An exposed β-strand poses a particular chemical problem: its backbone needs hydrogen-bond partners in the right register, while the side chains around it mix greasy surface with charges of both signs. The site here, on a phage ABA sandwich domain-containing protein from Janthinobacterium, is such a strand with a helix alongside.

Target sequence: MKNHENKIAANKRLAELLGWTNIAEVGGALVGTPPAGAAESRGQALVPDWMSDWAAAGLLVVEHRVDLEWSHDGQDVVAIINRSDMYGKFPVLLGDFSTPDEAARAAVVRAVTELVGCS

Starting minibinder: SSNLEKIMNRFPKNKKFIKDLIRKYEQKENKGVIVRFDEGYLKVVIVYKGKKYIYYITKEGDIELEIQ

This is the structural model for those sequences.
């Protein structure tokens, strides 16, 4: 299973889009320089583990007003962006992940990645 | 309530095309569909099988496709 590599790649891509620089993998985590205006940090910091950590993913949900919809057939979870100038749906198959939590976080990360990358 | 209908109404010449495109790619195989109104264009981004398909749709009815 390449789940760790997929999580690292997804987190790294989002971090890059958010303005993190000098990102490197250290001991299974991502370390980098936070974007300008990040509070308190002047040097290296841990990139939030949005793919594994609800405290991190939850901040994305709130900041970007991401909705989650669970399919009635039980096969996917969908991250939804529903704004006056933007609409998006980002389904994730539950069967591709070990837990529904991982699938839901992946959907949120994918939605925010495409949202930020589309700007 | 969905804002998608409001967005599509700004592009009446292609409303059916946009609706059908989004409906087709909201399926389980697709990794995401995003529709964004930018000044003068509607951008429909479909992430499918490792590629990004970007439709640029004008109010005049022109459609351009970019694949990344």
């Amino acid at each position: 299973m390449k789940n760790h590599e997929n999580k690292i790649a997804a987190n790294k891509r989002l971090a890059e889009l958010l303005g993190w620089t000098n990102i490197a993998e250290v001991g299974g985590a991502l370390v980098g320089t936070p974007p300008a205006g990040a509070a308190e940090s002047r040097g290296q910091a841990l990139v939030p583990d949005w793919m594994s950590d609800w405290a991190a993913a939850g901040l994305l949900v709130v900041e970007h007003r991401v909705d989650l919809e669970w399919s009635h057939d039980g096969q996917d979870v969908v991250a939804i962006i529903n704004r006056s100038d933007m609409y998006g749906k980002f389904p994730v198959l539950l069967g591709d992940f070990s837990t529904p939590d991982e699938a839901a976080r992946a959907a949120v990360v994918r939605a925010v990645t495409e949202l930020v990358g589309c700007s | 309530s969905s804002n998608l209908e409001k967005i599509m109404n700004r592009f009446p010449k292609n409303k059916k095309f946009i609706k059908d495109l989004i409906r087709k790619y909201e399926q389980k195989e697709n990794k995401g569909v995003i529709v964004r109104f930018d000044e003068g264009y509607l951008k429909v981004v479909i992430v499918y099988k490792g590629k990004k398909y970007i439709y640029y749709i004008t109010k005049e009815g022109d459609i351009e496709l970019e694949i990344q």

The binder has 68 residues, so any higher number below belongs to the target, as does Arg13. The binder's first strand pairs with target Asp85, Tyr87 and Lys89, and its helices and other strands add contacts around them. All structures and effects here come from computation, with nothing measured at the bench. Each mutant is compared with the baseline, the best design so far.

## Mutant 1: Phe37→Arg

Phe37, in the first strand, makes a backbone hydrogen bond with target Asp85. With arginine, predicted affinity is about the same, and the baseline stays. Arg37 keeps the bond and rests against Asp85, but the opposite charges form no salt bridge.

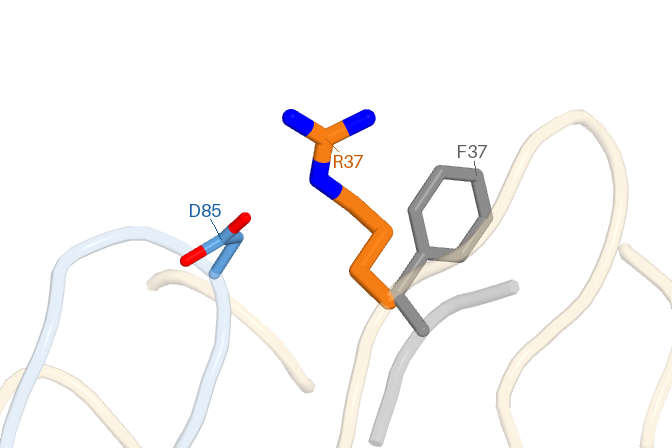
Phe37→Arg beside Asp85, with the old side chain gray, the new one orange and target residues blue. In every panel, a dashed line is a polar contact in that particular model; the text goes by what most predictions agree on, which may be fewer bonds.

## Mutant 2: Lys52→Gly

Lys52, in the third strand, forms a salt bridge with target Glu114, close to the positive Arg13. The mutant is predicted to bind more weakly. Gly52 cannot be placed with confidence, so the missing charge pair is only a plausible cause.

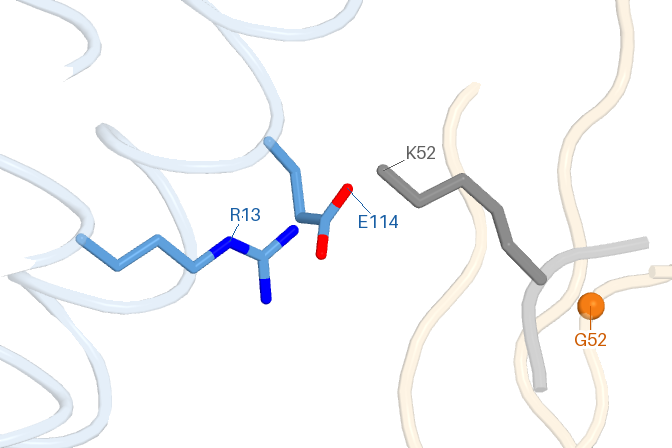
Lys52→Gly with target Arg13 and Glu114.

## Mutant 3: Phe37→Ala

This edit removes the ring of Phe37, which meets target Asp85 only through its backbone. Predicted affinity is much higher, and this becomes the baseline. Ala37 retains the bond, while binder Asn3 and Arg36 shift their hydrogen bonds to the backbones of Arg83 and Cys118. A small side chain may let the paired strands settle more comfortably.

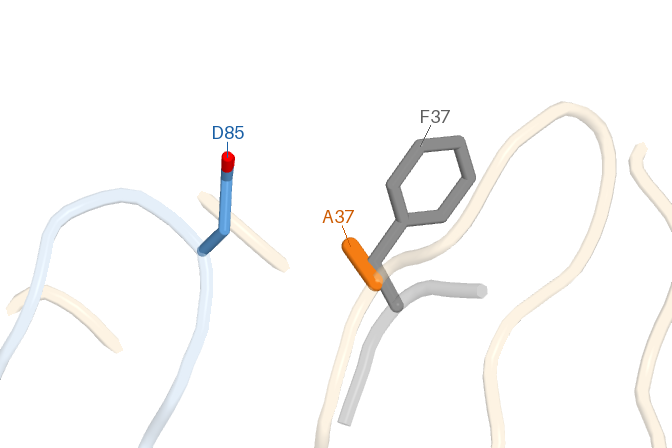
Phe37→Ala beside target Asp85.

## Mutant 4: Arg36→Ile

First-strand Arg36 lies against target Met86 and Cys118, hydrogen bonding to the latter's backbone. The modelled interaction gets weaker. Isoleucine touches both residues but cannot supply that bond, which probably accounts for the loss.

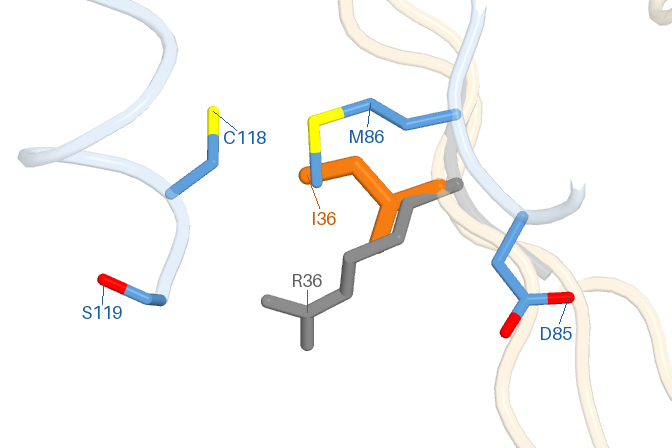
Arg36→Ile among target Asp85, Met86, Cys118 and Ser119.

## Mutant 5: Glu26→Asn

From the second helix, Glu26 forms a salt bridge with target Lys89. The edit is expected to reduce affinity. Shorter and uncharged, asparagine finds no lasting contact, suggesting that the acid's reach and charge are useful.

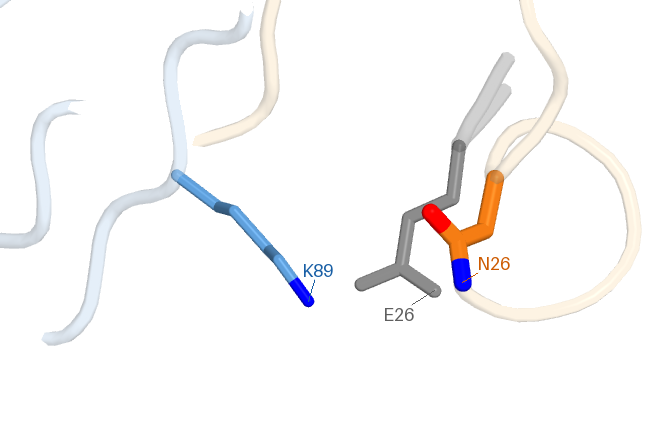
Glu26→Asn near target Lys89.

## Mutant 6: Lys31→Ala

Loop residue Lys31 only grazes target Lys89, Phe90, Pro91 and Arg110. The mutant is a better predicted binder and becomes the baseline. Alanine makes little contact either, so the benefit may come from removing a positive charge near Lys89 and Arg110.

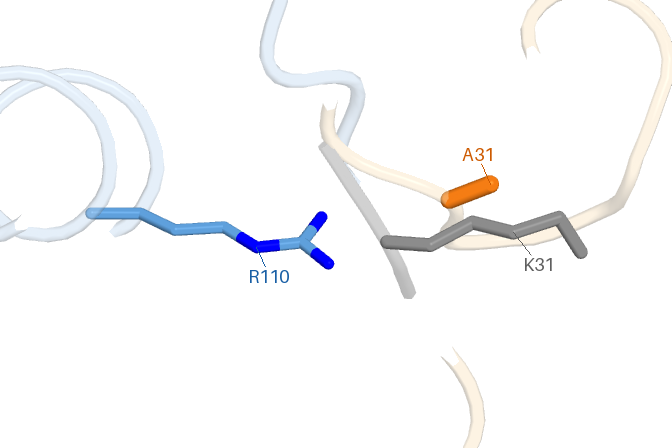
Lys31→Ala near target Arg110.

## Mutant 7: Ser2→Leu/Lys52→Arg

Ser2, in the first helix, brushes target Asn82 and Tyr87, while Lys52 pairs with Glu114. Predicted affinity hardly moves, and neither edit is kept. Leu2 has no steady partner, and binder Ser1 and Asn3 lose hydrogen bonds. Arg52 preserves the salt bridge and adds packing, so opposing effects could be cancelling.

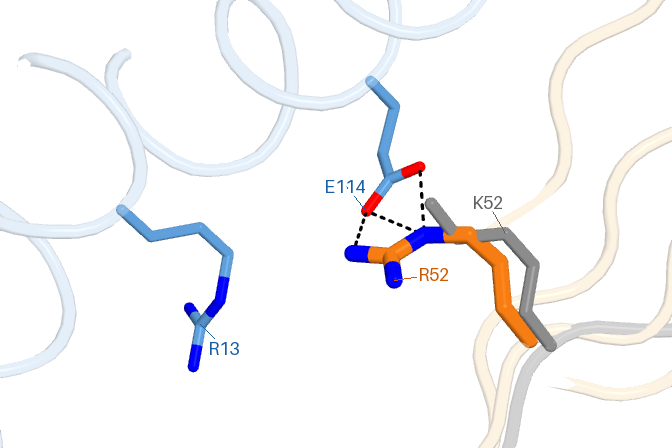
Lys52→Arg with target Arg13 and Glu114.

## Mutant 8: Asn3→Ala

Asn3, in the first helix, hydrogen bonds with target Asn82 and the backbone of Arg83. Predicted affinity is lower with alanine. Ala3 merely leans on Asn82, and binder Ser1 loses its bond there too, so the amide appears to anchor a small polar network.

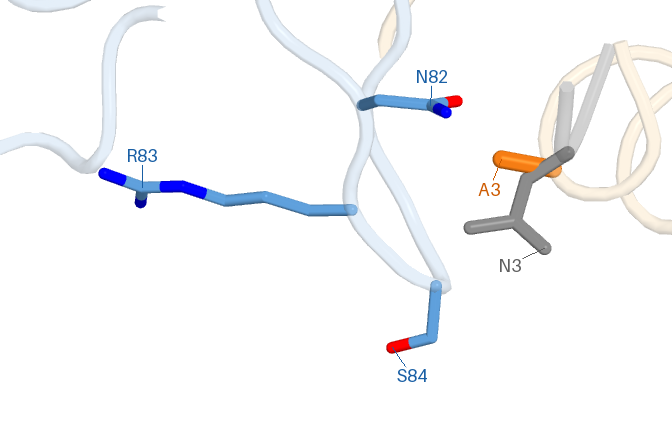
Asn3→Ala beside target Asn82, Arg83 and Ser84.

## Mutant 9: Ser1→His/Arg10→Lys

The terminal Ser1 bonds through its backbone to target Asn82, and first-helix Arg10 forms a salt bridge with Asp85. The modelled interaction is essentially unchanged, so the baseline stands. His1 keeps the backbone bond, while Lys10 only skims Ser84, suggesting that the lost bridge matters little.

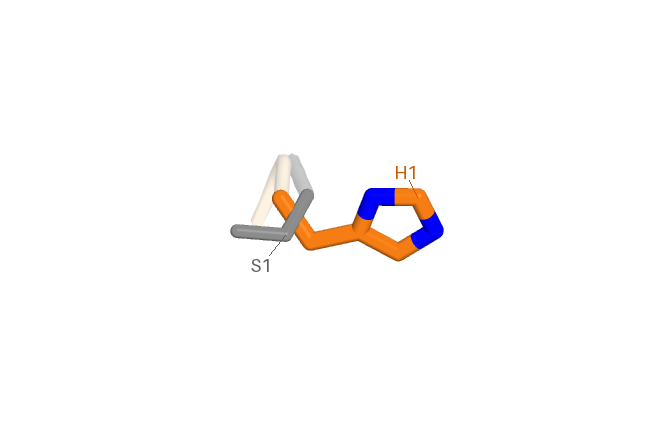
Ser1→His, with no target residue close enough to draw.

## Mutant 10: Gly32→Phe

Gly32, in the first strand, lightly touches target Lys89, Phe90, Pro91 and Arg110. This mutant is a poorer predicted binder. The ring presses against the last three, but binder Val33 loses its backbone bond to Lys89, and contacts from Glu29 and Asn30 disappear. The added bulk seems to pry open this end of the pairing.

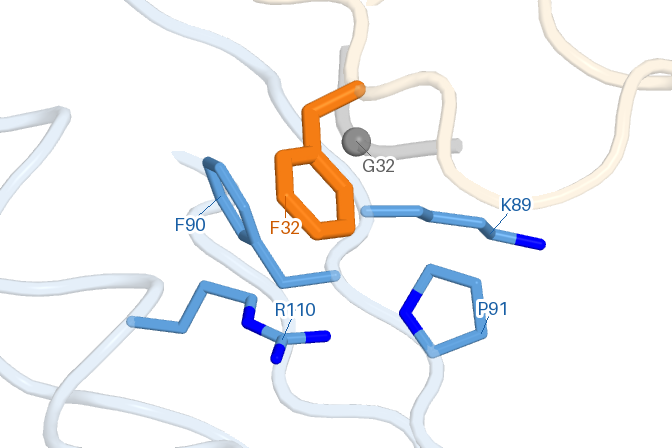
Gly32→Phe among target Lys89, Phe90, Pro91 and Arg110.

## Mutant 11: Arg36→Lys/Asp38→Phe

Arg36 contacts target Met86 and Cys118, whereas loop residue Asp38 has no stable partner. The mutant is predicted to bind more tightly, and both edits join the baseline. Lys36 keeps the packing and trades the hydrogen bond to Cys118 for a salt bridge with Asp85, while Phe38 just reaches Cys118. The bridge may help, as may removing an acid, but the edits cannot be separated.

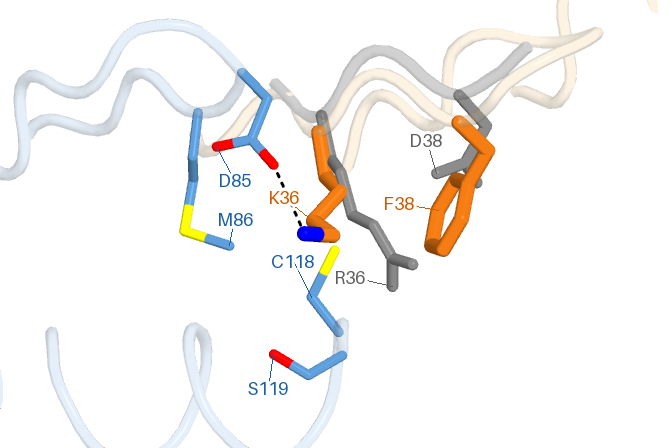
Arg36→Lys/Asp38→Phe with target Asp85, Met86, Cys118 and Ser119.

## Mutant 12: Ser1→Leu/Ile34→Val

Ser1 now only brushes target Asn82. First-strand Ile34 nestles between the target's strand and helix, against Met86, Gly88, Phe90, Glu114 and Leu115. Together the edits are expected to reduce affinity. Val34 no longer reaches the helix, Leu1 makes no steady contact, and binder Asn3 loses its bond to Arg83. An underfilled pocket is a likely cause, though Leu1 may contribute.

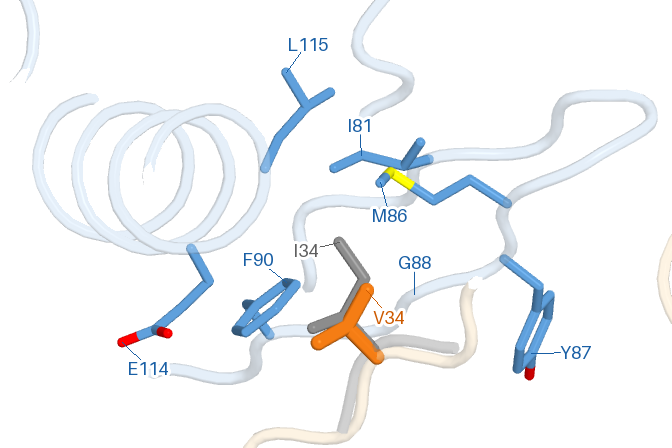
Ile34→Val amid target Met86, Gly88, Phe90, Glu114 and Leu115.

## Mutant 13: Ile34→Met

Here Ile34, spanning the target's strand and helix, changes alone. Predicted affinity is similar, and isoleucine stays. Methionine touches Cys118 in place of Leu115, while binder Lys36 loses its salt bridge. A flexible hydrophobic chain apparently fills the space adequately.

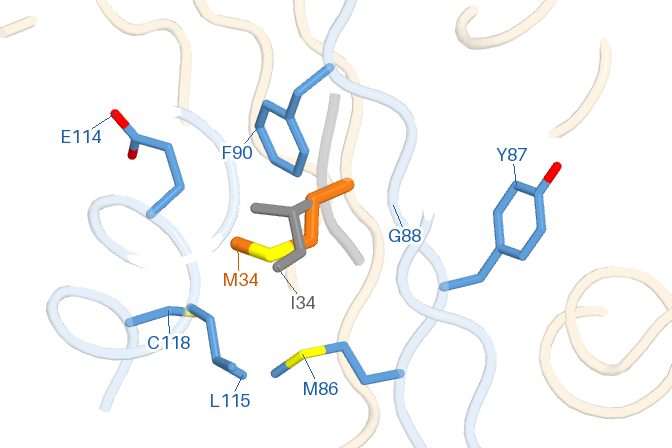
Ile34→Met amid target Met86, Phe90, Glu114, Leu115 and Cys118.

## Mutant 14: Glu29→Pro/Ile34→Leu

Loop residue Glu29 rests on target Leu93, and Ile34 occupies its pocket. The mutant is predicted to bind about as tightly, leaving the baseline in place. Pro29 still meets Leu93, and Leu34 still spans strand and helix. Binder Asn30 gains hydrogen bonds to Pro91 and Leu93, perhaps offsetting lost bonds to Arg110 and the lost Lys36 bridge.

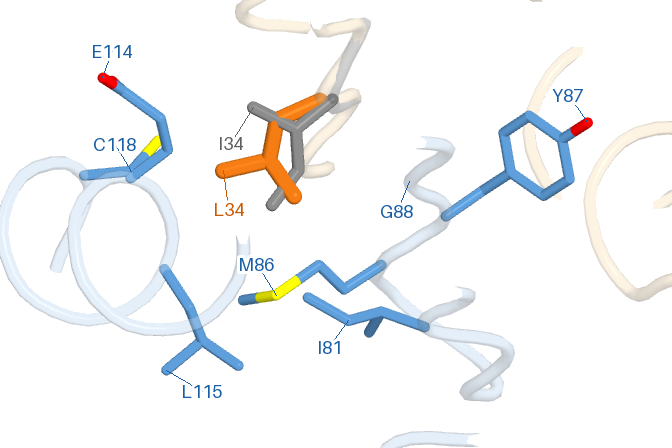
Ile34→Leu amid target Met86, Gly88, Glu114, Leu115 and Cys118.

## Mutant 15: Arg10→Ala/Val33→Leu

In this baseline, Arg10 only skims target Ser84 and Asp85, while first-strand Val33 pairs with the backbone of Lys89. The modelled interaction holds steady, and neither edit is adopted. Ala10 loses touch with the target; Leu33 keeps the pairing and adds contact with Tyr87, to no evident benefit.

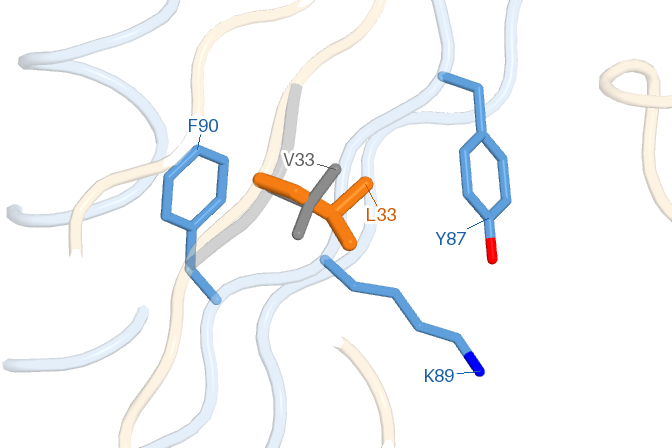
Val33→Leu beside target Tyr87, Lys89 and Phe90.

## Mutant 16: Glu29→Met

Glu29 lies against the hydrophobic target residue Leu93. The edit leaves predicted affinity about level and is not kept. Methionine makes the same contact, so charge seems unimportant here.

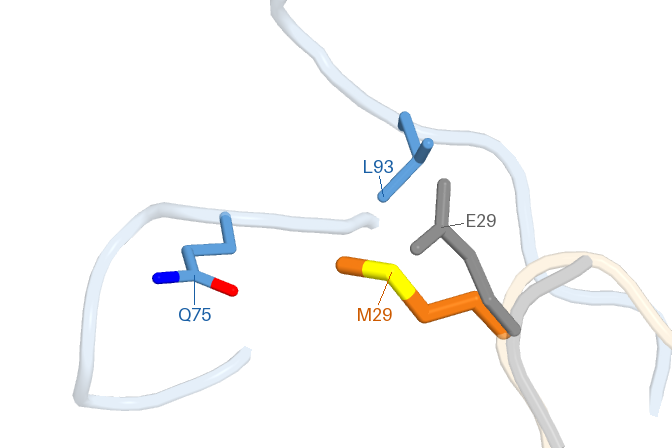
Glu29→Met near target Gln75 and Leu93.

## Mutant 17: Ala37→Leu/Phe38→Ile

Ala37 touches target Asp85 and bonds to its backbone, while Phe38 grazes Cys118. The result is a poorer predicted binder. Leu37 keeps those contacts, but Ile38 has no steady partner. Along the target helix, binder Ile34 and Val47 lose contacts, though Lys43 gains a hydrogen bond. This fits a preference for a small residue at 37, but either edit could be responsible.

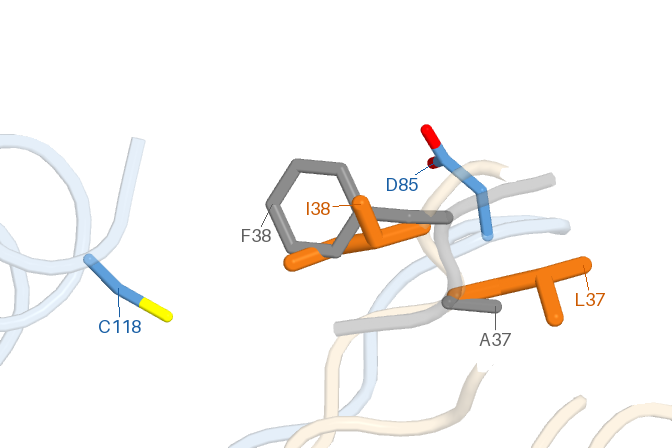
Ala37→Leu/Phe38→Ile with target Asp85 and Cys118.

## Mutant 18: Leu4→Trp

Leu4, in the first helix, sits against target Tyr87. The modelled interaction gets much weaker. Tryptophan still touches Tyr87, and binder Val47 loses its backbone bond to Arg110. The big ring may shift the binder, but the contacts do not explain so large a drop.

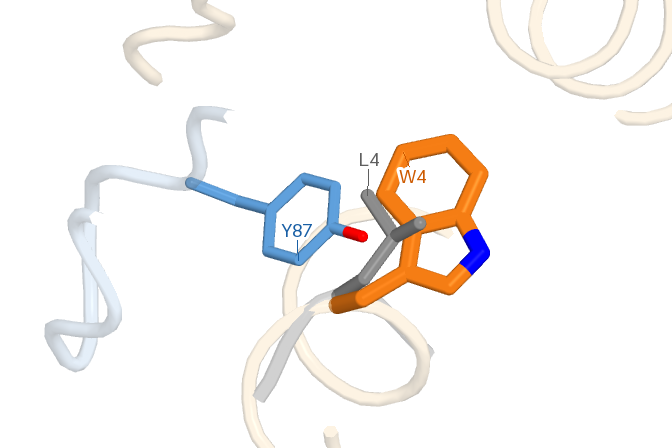
Leu4→Trp beside target Tyr87.

## Mutant 19: Val33→Asn/Ile34→Phe

Val33 pairs with target Lys89, next to Ile34 in its pocket. Predicted affinity is lower. Asn33 keeps the backbone bond and Phe34 touches both strand and helix, yet binder Glu26, Lys43 and Val47 lose contacts with Tyr87, Cys118 and Glu114, respectively. The ring may be too bulky, or asparagine may suit the strand poorly.

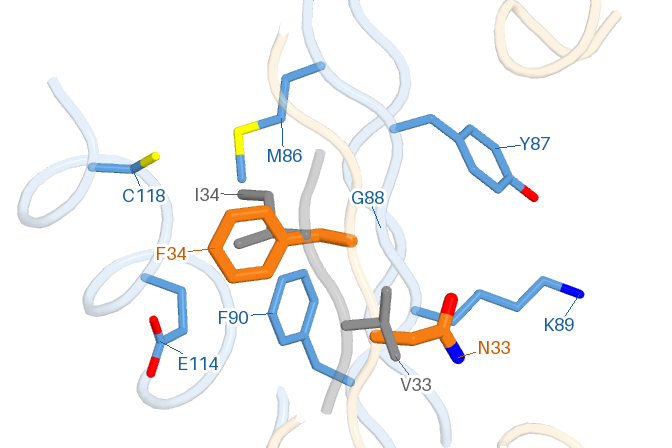
Val33→Asn/Ile34→Phe with target Met86, Lys89, Phe90, Glu114 and Cys118.

## What this target wants

The best design is mutant 11, which carries Lys31→Ala/Arg36→Lys/Phe37→Ala/Asp38→Phe and is predicted to bind far more tightly than the start.

Final sequence: SSNLEKIMNRFPKNKKFIKDLIRKYEQKENAGVIVKAFEGYLKVVIVYKGKKYIYYITKEGDIELEIQ

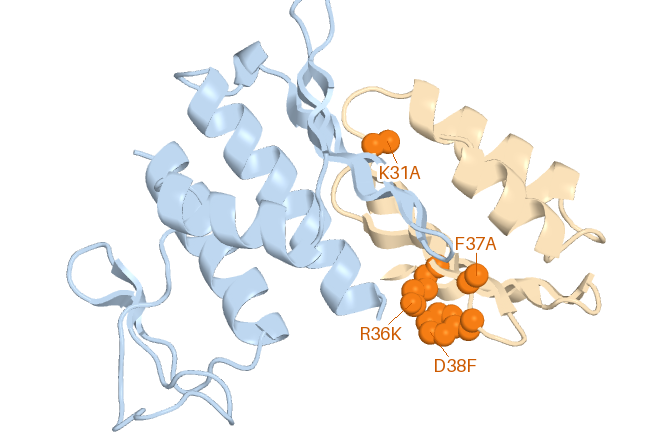
The final complex, with the target pale blue, the binder pale orange and side chains that differ from the start as orange spheres.

The predictions favor a binder strand whose positions 33, 35 and 37 pair with the backbones of target Lys89, Tyr87 and Asp85. It does best with small residues at its ends, Gly32 and Ala37, and with isoleucine, methionine or leucine at 34 to reach the target helix. In the binder's first helix, leucine at 4 suits target Tyr87.

Around this core, the models prefer matched polar partners: binder Asn3 for Asn82 and Arg83, Glu26 near Tyr87 and Lys89, and a positive residue at 52 for Glu114. A long, basic side chain suits 36, where lysine does best in combination with Phe38. Positions 10 and 29 appear tolerant. The predictions argue against a positive charge at 31, the removal of those polar anchors, and large rings at 4, 32, 37 and possibly 34.